Side-chain replacements in an antibody designed against FliS

The starting design is an antibody Fv, a pair of heavy-chain and light-chain variable domains, modelled against the flagellar secretion chaperone FliS from Eubacteriales. Its heavy chain lies mostly across the target's helices, while its light chain sits against an adjoining loop. All structures and effects on binding described here come from computational prediction, not from laboratory tests.

Target sequence: MTPNKRNAAQAYKLNAIKTASPAKLTSMLYDAAVRFTDTSIELMENDPNNFEEINKNLKKAQDCIMELRMGLDFKYPVAGEFEKVYDYIYRRLVEGNMTKDVEIIKDTLTHIHTMRDTWKEVVRLNNEGKA

Starting design: VH: QVQLVQSGAEVKKPGASVKVSCKGSGYTFTTLSTHWVRQAPGQRLEWIGEIFTQFRAPYYNQKFKGRVTLTVDISASTAYMELSSLRSEDTAVYYCARFVMSRGAFPAKLVWGQGTLVTVSS VL: DVVMTQSPLSLPVTPGEPASISCRSSQSLLHSKGYNWLNWYLQKPGQSPQLLIYGGSYRYSGVPDRFSGSGSGTDFTLKISRVEAEDVGVYYCMQSLQYPSTFGQGTKVEIK

Folding the sequences together gives this model.
């Protein structure tokens, strides 16, 4: 891939993110958080001495959670509940990375899944209400 | 309408336990937490604790830790607060509150139960 | 625990006049992204509490625009631009930044 094609592909990805609806962006961040967290678990179990790649994936998962927190719209009072959950998930990802405790990360992944499923239900209920 | 319906008033003797229920109706159980608050006669509101469904781990006001147990039955859309070793100063109206979502009720709304009077007397 | 202090504790008002209630916290309630973890509730006689203001200044759905919240950090104010008869009750500020969540003493608003 030439440098210009790589730059163009990266610019296209950034533009798609910038034009995604808030609902779509949120879904993309959850999916990425799940993928990075799941990858870190695979590394911790199958390649535990690969500290650089484990740390890289967990840091990216933390970044996804931070972006979810930054995207909260506090004009809705339920945003406070989500902030509390995101803070918990973030702190558990940090703790699991610092200790290299895969059980903490696995438990945290279940919470990320629950939040993604909750978000999907919120979107579904919103769309049905518009009918 | 979405409602939280609490169990009825209770009269208890000191040393007994009480379990107050808080059932949601007309909604999908998708909220993250249920809060519990009480108010003794003539006193301010006092936060007891909350339980996040997905963590299955409640957070308690330390004033009540050891005597309060918060649980959730997701399939019944019901949250419970159990207070043990009751004392006369536990006489209060107990409230539950949670964010709920139902078809056409976006964004989620904060809903309160009607309150449950617990009277502790000899 | 974060201590919440309200002033005044009793507020007799004449209908149609403004009212103002102060709430001070023992530590800052301002969190990242500029959100204040401060709510205002009204408890009318014989009723469950109802949310009026959250985040220090956001008016909850269905709350009349005569209610407004202001302030940040440790000092917050609830204002009612024109008090109506249905506004009587006890007003509470509450912080939810730190466990346990804590309430102010309450301000009883009544018609004089």
């Amino acid at each position: 891939m030439t440098p210009n094609k790589r730059n163009a592909a990266q610019a296209y990805k950034l533009n798609a993110i910038k034009t995604a609806s808030p609902a779509k962006l949120t879904s993309m961040l959850y999916d990425a958080a799940v993928r990075f967290t799941d990858t870190s678990i695979e590394l911790m179990e199958n390649d535990p001495n690969n500290f650089e790649e484990i740390n890289k994936n967990l840091k990216k998962a933390q970044d996804c959670i931070m972006e979810l927190r930054m995207g909260l719209d506090f004009k809705y009072p339920v945003a406070g509940e989500f902030e509390k959950v995101y803070d918990y998930i973030y702190r558990r990802l940090v703790e699991g990375n610092m200790t290299k405790d895969v059980e903490i990360i696995k438990d945290t992944l279940t919470h990320i899944h629950t939040m993604r499923d909750t978000w999907k239900e919120v979107v579904r209920l919103n769309n049905e209400g518009k009918a | 309408q979405v409602q939280l319906v609490q169990s009825g008033a209770e009269v208890k003797k000191p040393g007994a336990s009480v379990k107050v229920s808080c059932k949601g109706s007309g909604y999908t159980f998708t909220t993250l937490s249920t809060h519990w608050v009480r108010q003794a006669p003539g006193q301010r509101l006092e936060w007891i604790g909350e339980i996040f469904t997905q963590f299955r781990a409640p957070y308690y006001n330390q004033k009540f830790k050891g005597r309060v147990t918060l649980t959730v039955d997701i399939s019944a859309s019901t949250a419970y607060m159990e207070l043990s070793s009751l004392r006369s100063e536990d006489t209060a109206v107990y409230y539950c509150a949670r964010f709920v979502m139902s078809r056409g009720a976006f964004p989620a709304k904060l809903v309160w139960g009607q309150g449950t009077l617990v009277t502790v007397s000899s | 625990d974060v201590v919440m202090t309200q002033s005044p504790l009793s507020l007799p008002v004449t209908p149609g006049e403004p009212a103002s209630i102060s709430c001070r916290s023992s530590q800052s309630l301002l969190h990242s992204k500029g959100y204040n973890w401060l709510n205002w509730y009204l408890q009318k006689p014989g009723q469950s509490p109802q949310l009026l203001i959250y985040g220090g200044s956001y008016r909850y759905s269905g709350v009349p625009d005569r209610f407004s919240g202001s302030g940040s950090g440790t000092d917050f104010t609830l204002k009612i631009s024109r008090v109506e008869a249905e506004d009587v009750g006890v007003y509470y500020c509450m912080q939810s930044l730190q466990y346990p969540s804590t309430f102010g003493q309450g301000t009883k608003v009544e018609i004089k």

Residues are numbered sequentially along each chain, without an antibody numbering scheme. Heavy-chain Leu32, Phe52 and Phe55 gather around target Val85. Nearby, heavy-chain Ser33 and His35 hydrogen-bond to target Glu81, and heavy-chain Glu50 forms a salt bridge with target Lys84 while lying close to the like charge of target Glu81. Each round makes one replacement in the parent sequence, meaning the best design so far, and is judged against it.

Heavy-chain Gly104, in CDR-H3, only grazes target Leu125 and Gly129. Does Gly104Ala help or harm binding? Neither, really, in the prediction, so the parent sequence stays. Alanine finds no lasting contact. Heavy-chain Met101 leaves target Leu125, and heavy-chain Glu50 is no longer close to target Glu81, with little apparent net effect.

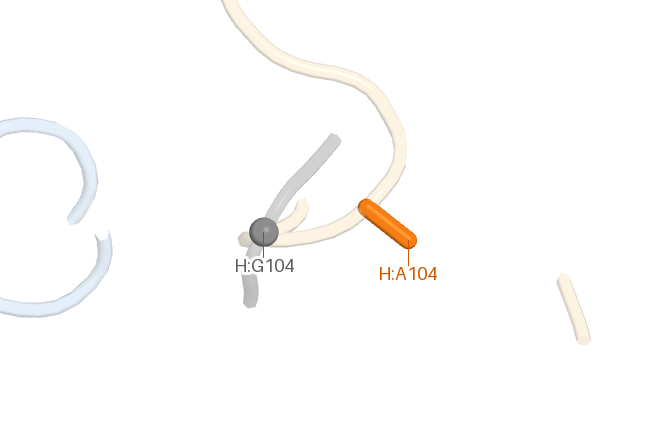
Heavy-chain Gly104Ala, with the old binder laid onto the new pose, the old side chain in gray and the new in orange; target residues, blue in close-ups, are too distant to appear here. Only one of the repeated predictions is pictured each time, with dashes for its possible hydrogen bonds; the text counts only contacts that most of the models share.

Heavy-chain Phe55, in CDR-H2, rests against target Val85, Tyr88 and His111. Does the Phe55His variant bind more tightly or more loosely than the parent sequence? It is predicted to bind about as well, and is not kept. Histidine holds no steady contact, and heavy-chain Glu50 again sits away from target Glu81. The contacts do not explain why losing this packing costs so little.

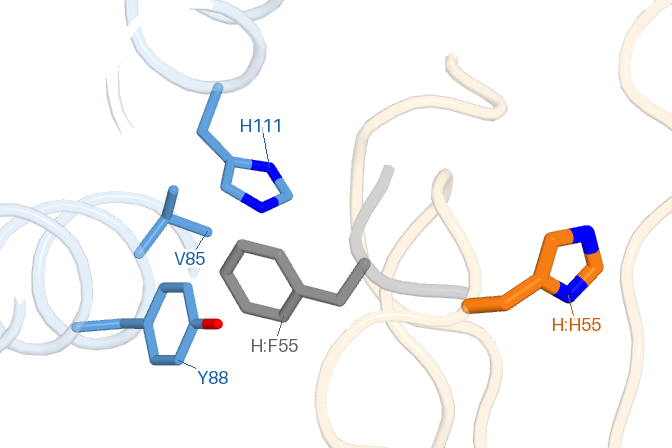
Heavy-chain Phe55His beside target Val85, Tyr88 and His111.

Gain, loss or no change from heavy-chain Phe55Leu, which swaps that same ring for a branched aliphatic side chain? No change is predicted, and phenylalanine stays. Leucine reaches target Val85 and His111 but not Tyr88. Elsewhere, heavy-chain Thr31 gains a hydrogen bond to target Thr118 and heavy-chain Leu32 meets target Val78, while heavy-chain Met101 loses target Leu125. An aromatic ring seems not to be essential here.

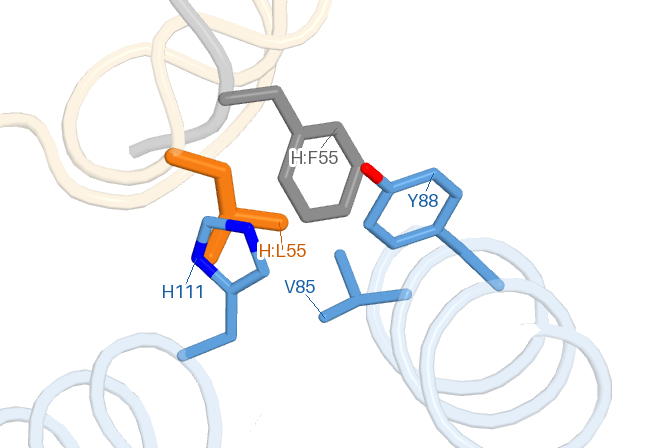
Heavy-chain Phe55Leu beside target Val85, Tyr88 and His111.

Light-chain Tyr54, a framework residue, hydrogen-bonds to the backbone of target Lys75 and lies against target Lys75, Tyr76 and Pro77. Would Tyr54Asp hurt binding? Yes, it is predicted to hurt, and it is dropped. The variant cannot be placed on the target with confidence. An acid near a lysine may look attractive, but aspartate is probably too short and too polar to replace the ring's packing and the hydroxyl's reach.

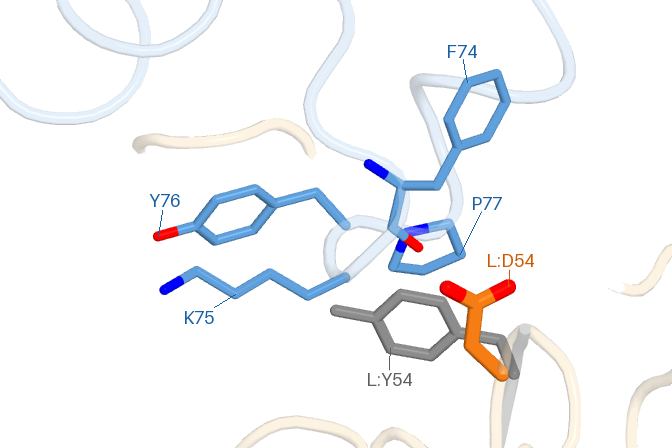
Light-chain Tyr54Asp with target Phe74, Lys75, Tyr76 and Pro77.

Heavy-chain Leu32, in CDR-H1, nestles among target Glu81, Phe82, Val85 and Met115. Put plainly, does Leu32Asn help or harm? It harms predicted binding, so leucine stays. No reliable bound arrangement emerges. Asparagine is close to leucine in size, which suggests that polarity is the trouble: an amide buried in this largely hydrophobic patch would give up water and find few hydrogen-bond partners.

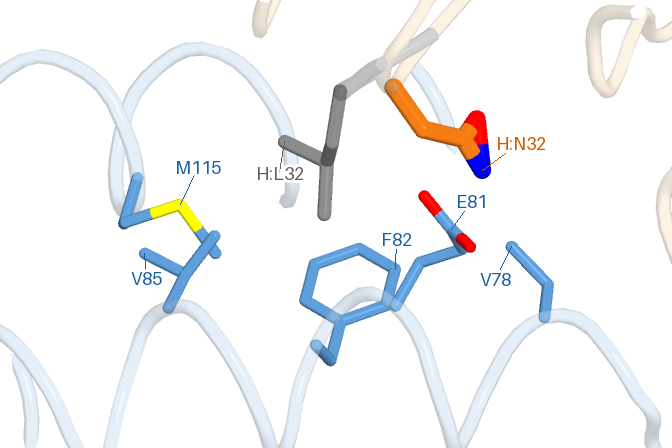
Heavy-chain Leu32Asn among target Val78, Glu81, Phe82, Val85 and Met115.

Heavy-chain Ser102, in CDR-H3, just brushes target Leu125. Is binding tighter or looser with Ser102Lys? Neither; the computed binding is much the same, and the replacement is set aside. Lysine makes no consistent contact with the target. Its long, charged side chain presumably stays in solvent, where it adds little and disturbs little.

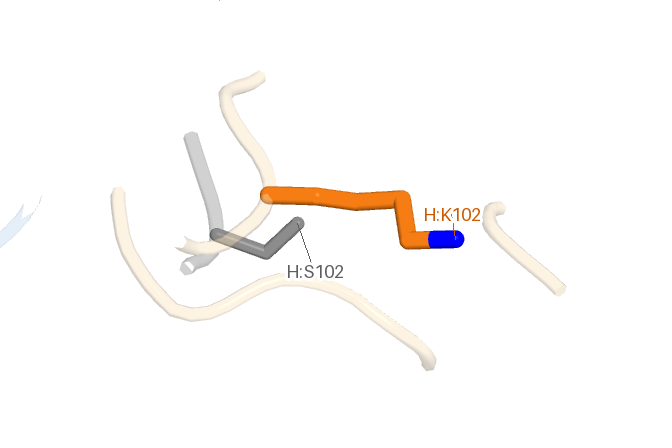
Heavy-chain Ser102Lys, with no target residue near enough to be drawn.

Heavy-chain Phe106, also in CDR-H3, leans on target Val122 and Asn126. Does Phe106Met bring a gain, a loss or no change? No change in the prediction, so the parent sequence stands. Methionine keeps target Asn126 but lets go of Val122, and heavy-chain Glu50 is no longer near target Glu81. A flexible hydrophobic side chain appears to be an adequate substitute here.

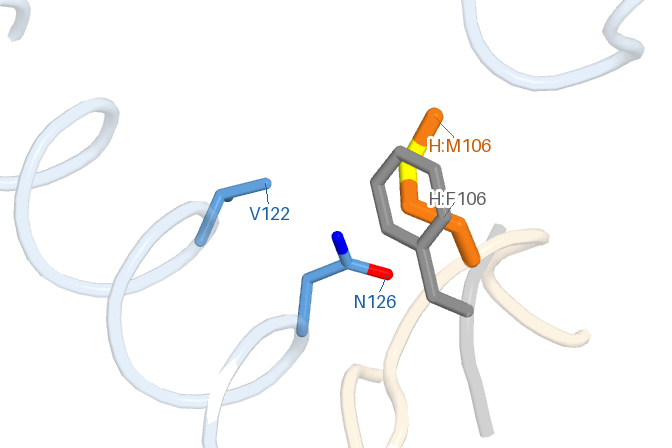
Heavy-chain Phe106Met with target Val122 and Asn126.

Would heavy-chain Phe55Ser, which removes the ring lying against target Val85, Tyr88 and His111, hurt binding? Yes, it is expected to, and it is not carried forward. The variant has no dependable placement on the target. Since histidine and leucine are tolerated, the likely problem is that serine is too small to cover this helical surface.

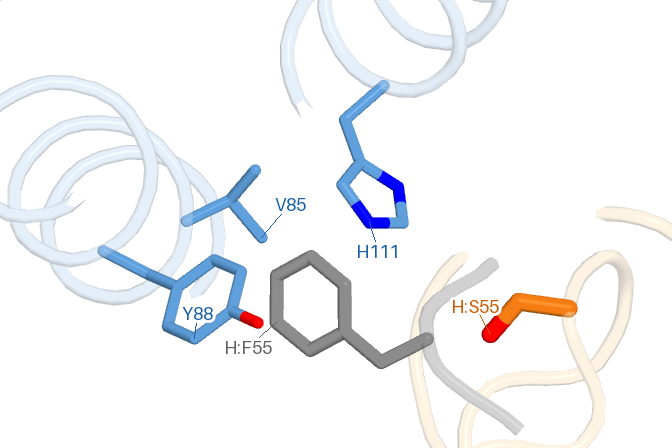
Heavy-chain Phe55Ser, with the variant laid onto the earlier design's pose, beside target Val85, Tyr88 and His111.

Light-chain Tyr58, in CDR-L2, lies against target Lys75. Is Tyr58His a help or a harm? Neither, by the prediction, and tyrosine remains. Histidine meets the same lysine, and heavy-chain Thr31 picks up a hydrogen bond to target Thr118. The smaller ring seems to supply enough surface for this contact.

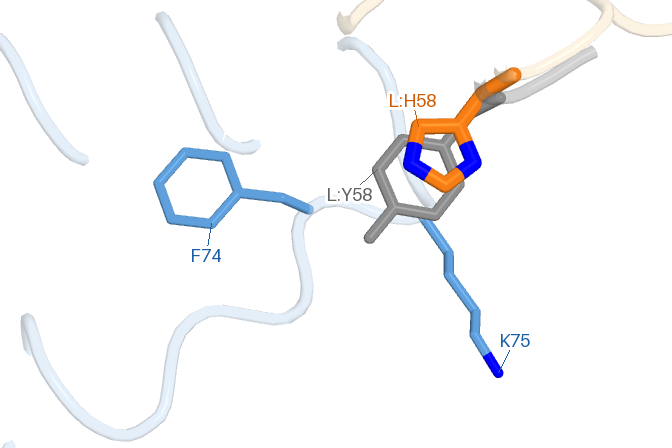
Light-chain Tyr58His with target Phe74 and Lys75.

Light-chain Tyr35, in CDR-L1, touches Phe74 in the target's loop. Does the Tyr35Ile variant hold on more tightly or more loosely? It is modelled as binding about equally well, so the parent sequence is unchanged. Isoleucine also touches target Phe74, suggesting that hydrophobic contact is sufficient without a second aromatic ring.

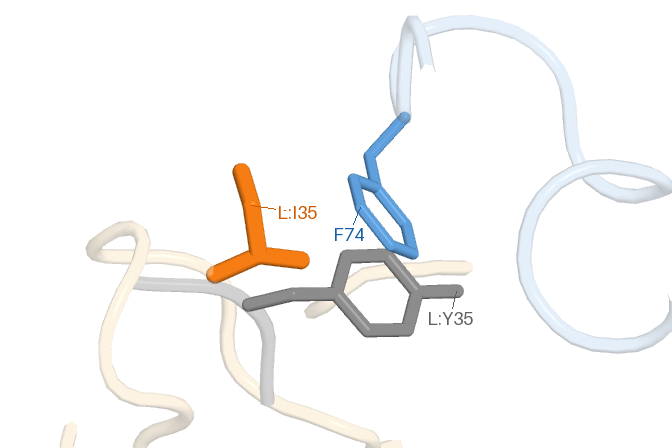
Light-chain Tyr35Ile beside target Phe74.

Heavy-chain Ala57, in CDR-H2, has no stable contact with the target. Gain, loss or no change from Ala57Val? A large predicted gain, and this variant becomes the parent sequence. Valine packs against target Tyr88, which heavy-chain Phe52 now also meets, and heavy-chain Phe55 reaches target Ile89. The two extra methyl groups probably fill a gap and complete a hydrophobic cluster on this helix. The gain comes even though heavy-chain Ser33 loses its hydrogen bond to target Glu81.

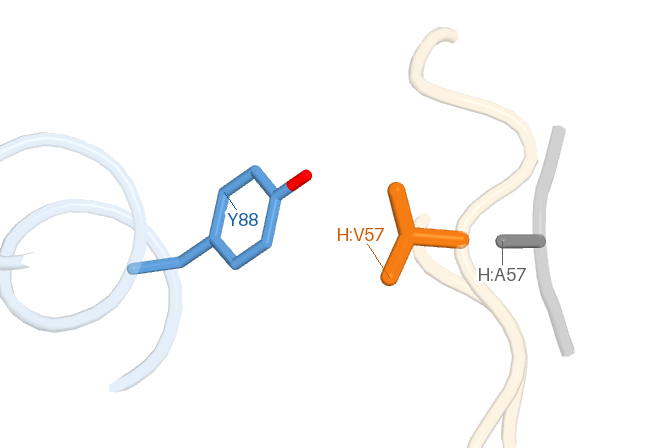
Heavy-chain Ala57Val beside target Tyr88.

Heavy-chain Thr30, in CDR-H1, does not consistently touch the target. Would Thr30Ile hurt? No, it is actually predicted to help, and it joins heavy-chain Val57 in the parent sequence. Isoleucine reaches target Val122, while heavy-chain Phe106 gives up a contact with target Tyr76. Isoleucine branches as threonine does but is longer and wholly nonpolar, which likely suits a valine on the facing helix.

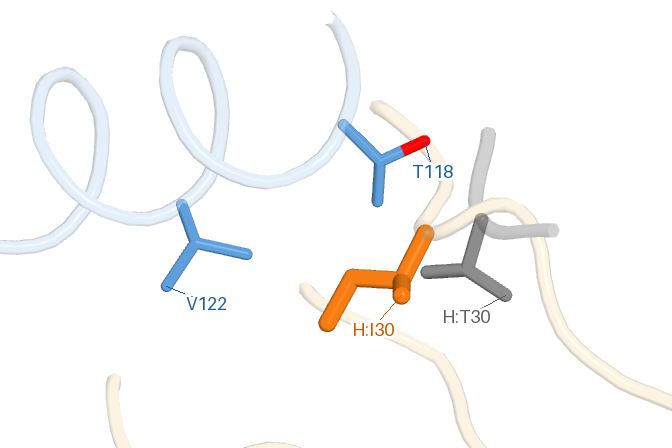
Heavy-chain Thr30Ile with target Thr118 and Val122.

Heavy-chain Val57 now sits against target Tyr88. Does Val57Leu help or harm? It harms predicted binding greatly, and valine is retained. Leucine still touches target Tyr88, but heavy-chain Phe52 no longer does, and heavy-chain Glu50 comes close to the like charge of target Glu81. Alanine seems too small for this space, whereas leucine, longer than valine and branched farther out, may crowd its neighbours.

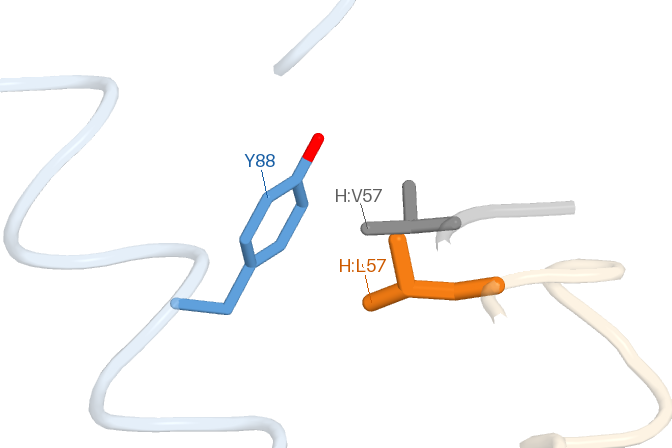
Heavy-chain Val57Leu beside target Tyr88.

Light-chain Tyr99, in CDR-L3, makes only glancing contact with target Lys84. Does the Tyr99Phe variant bind more tightly or more loosely than the parent sequence? More loosely, the prediction says, so tyrosine stays. Phenylalanine has no steady hold on the target, and heavy-chain Glu50 again approaches target Glu81. The hydroxyl may help organize this charged corner, although the contacts do not establish that.

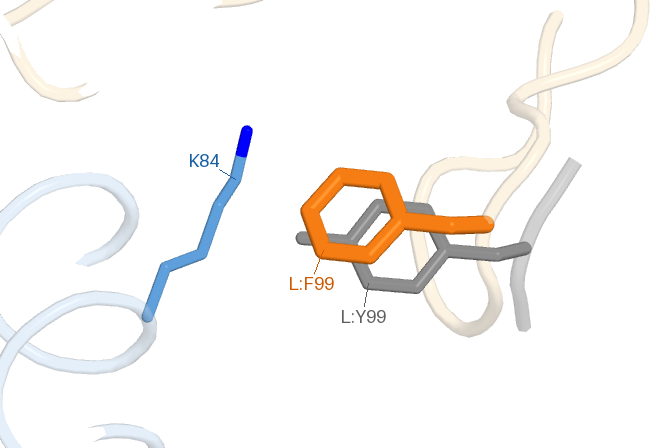
Light-chain Tyr99Phe beside target Lys84.

In the current parent sequence, heavy-chain Phe55 is surrounded by target Val85, Tyr88, Ile89, His111, Thr114 and Met115. Is Phe55Tyr a gain, a loss or neither? A large computed loss, and it is discarded. Tyrosine keeps only target Val85, His111 and Met115, and heavy-chain Phe52 parts from target Tyr88. The pocket probably lacks room for a hydroxyl at the ring's tip. The tolerated histidine and leucine are both shorter, though their results belong to an earlier parent sequence.

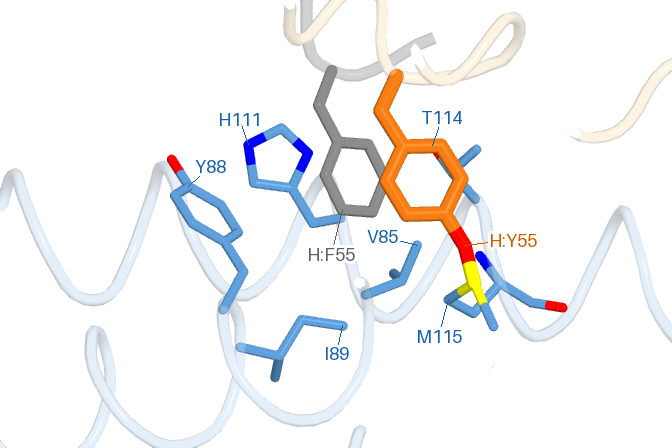
Heavy-chain Phe55Tyr among target Val85, Tyr88, Ile89, His111, Thr114 and Met115.

Heavy-chain Phe99, in CDR-H3, presses against target Pro77, Val78 and Glu81. Would Phe99Tyr hurt how the antibody sticks? Yes, weaker binding is predicted, and phenylalanine is kept. Tyrosine touches the same residues, so the contacts leave this result unexplained. One possibility is that the added hydroxyl is partly buried without a good partner.

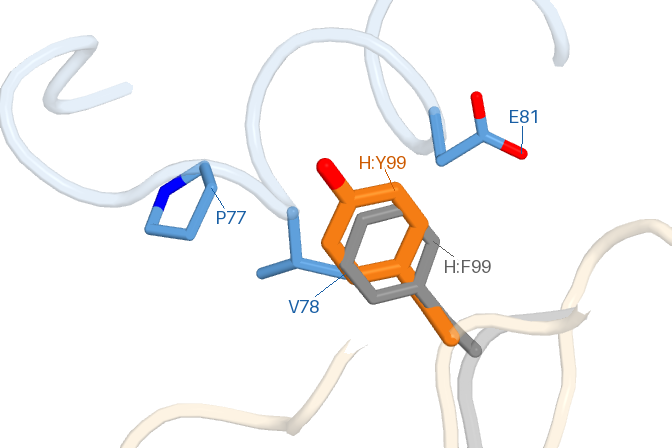
Heavy-chain Phe99Tyr with target Pro77, Val78 and Glu81.

Heavy-chain Ser33, in CDR-H1, now merely skims target Glu81. Does Ser33Ile help or harm? It helps greatly in the prediction, and the variant becomes the parent sequence. Isoleucine packs against target Glu81 and Lys84. Both carry their charges at the ends of nonpolar carbon chains, and covering those chains is probably worth more than a serine that has already lost its hydrogen bond.

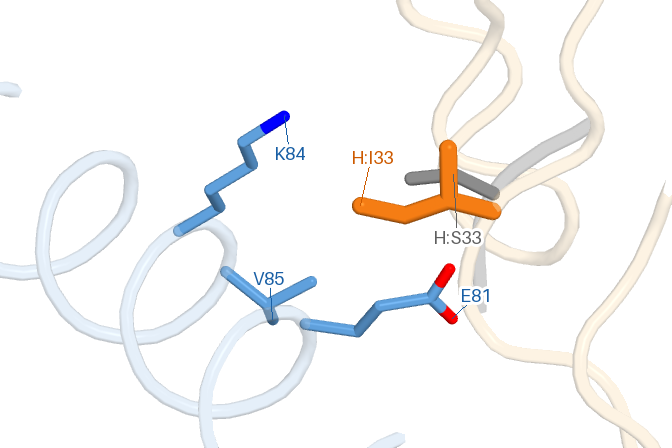
Heavy-chain Ser33Ile with target Glu81, Lys84 and Val85.

The best design of the series carries heavy-chain Thr30Ile + Ser33Ile + Ala57Val, with the light chain unchanged. Its predicted binding is far better than that of the starting design, and its interface is modelled with confidence.

Final design: VH: QVQLVQSGAEVKKPGASVKVSCKGSGYTFITLITHWVRQAPGQRLEWIGEIFTQFRVPYYNQKFKGRVTLTVDISASTAYMELSSLRSEDTAVYYCARFVMSRGAFPAKLVWGQGTLVTVSS VL: DVVMTQSPLSLPVTPGEPASISCRSSQSLLHSKGYNWLNWYLQKPGQSPQLLIYGGSYRYSGVPDRFSGSGSGTDFTLKISRVEAEDVGVYYCMQSLQYPSTFGQGTKVEIK

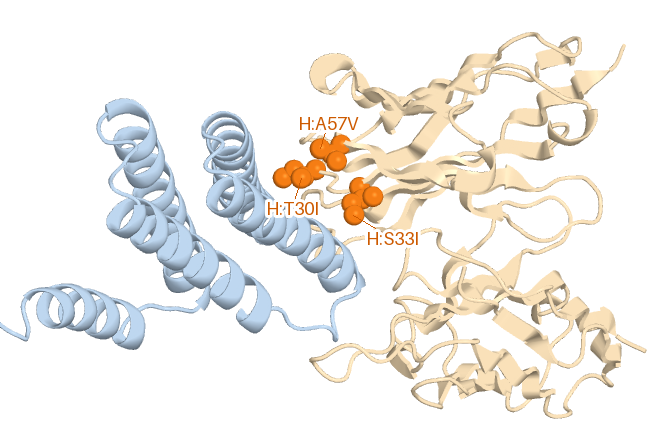
The whole final complex, with the target in pale blue, the binder in pale orange and the side chains that differ from the start as orange spheres.

Against this face of FliS, the predictions favor branched hydrophobic side chains of well-matched size along the helices. These are valine at heavy-chain position 57 against target Tyr88, isoleucine at heavy-chain position 33 against target Glu81 and Lys84, and, with a smaller benefit, isoleucine at heavy-chain position 30 against target Val122. They also favor keeping heavy-chain Leu32, Phe55 and Phe99 as nonpolar anchors, light-chain Tyr54 for its packing and backbone hydrogen bond at the target's loop, and light-chain Tyr99 with its hydroxyl. Heavy-chain His35 and Glu50 supply polar partners for target Glu81 and Lys84, though no round tests them.

The replacements tried at heavy-chain positions 102, 104 and 106 and light-chain positions 35 and 58 make little predicted difference. What the predictions advise against is putting a small polar or charged residue in place of heavy-chain Leu32, heavy-chain Phe55 or light-chain Tyr54, adding a hydroxyl to heavy-chain Phe55 or Phe99, and lengthening heavy-chain Val57 to leucine.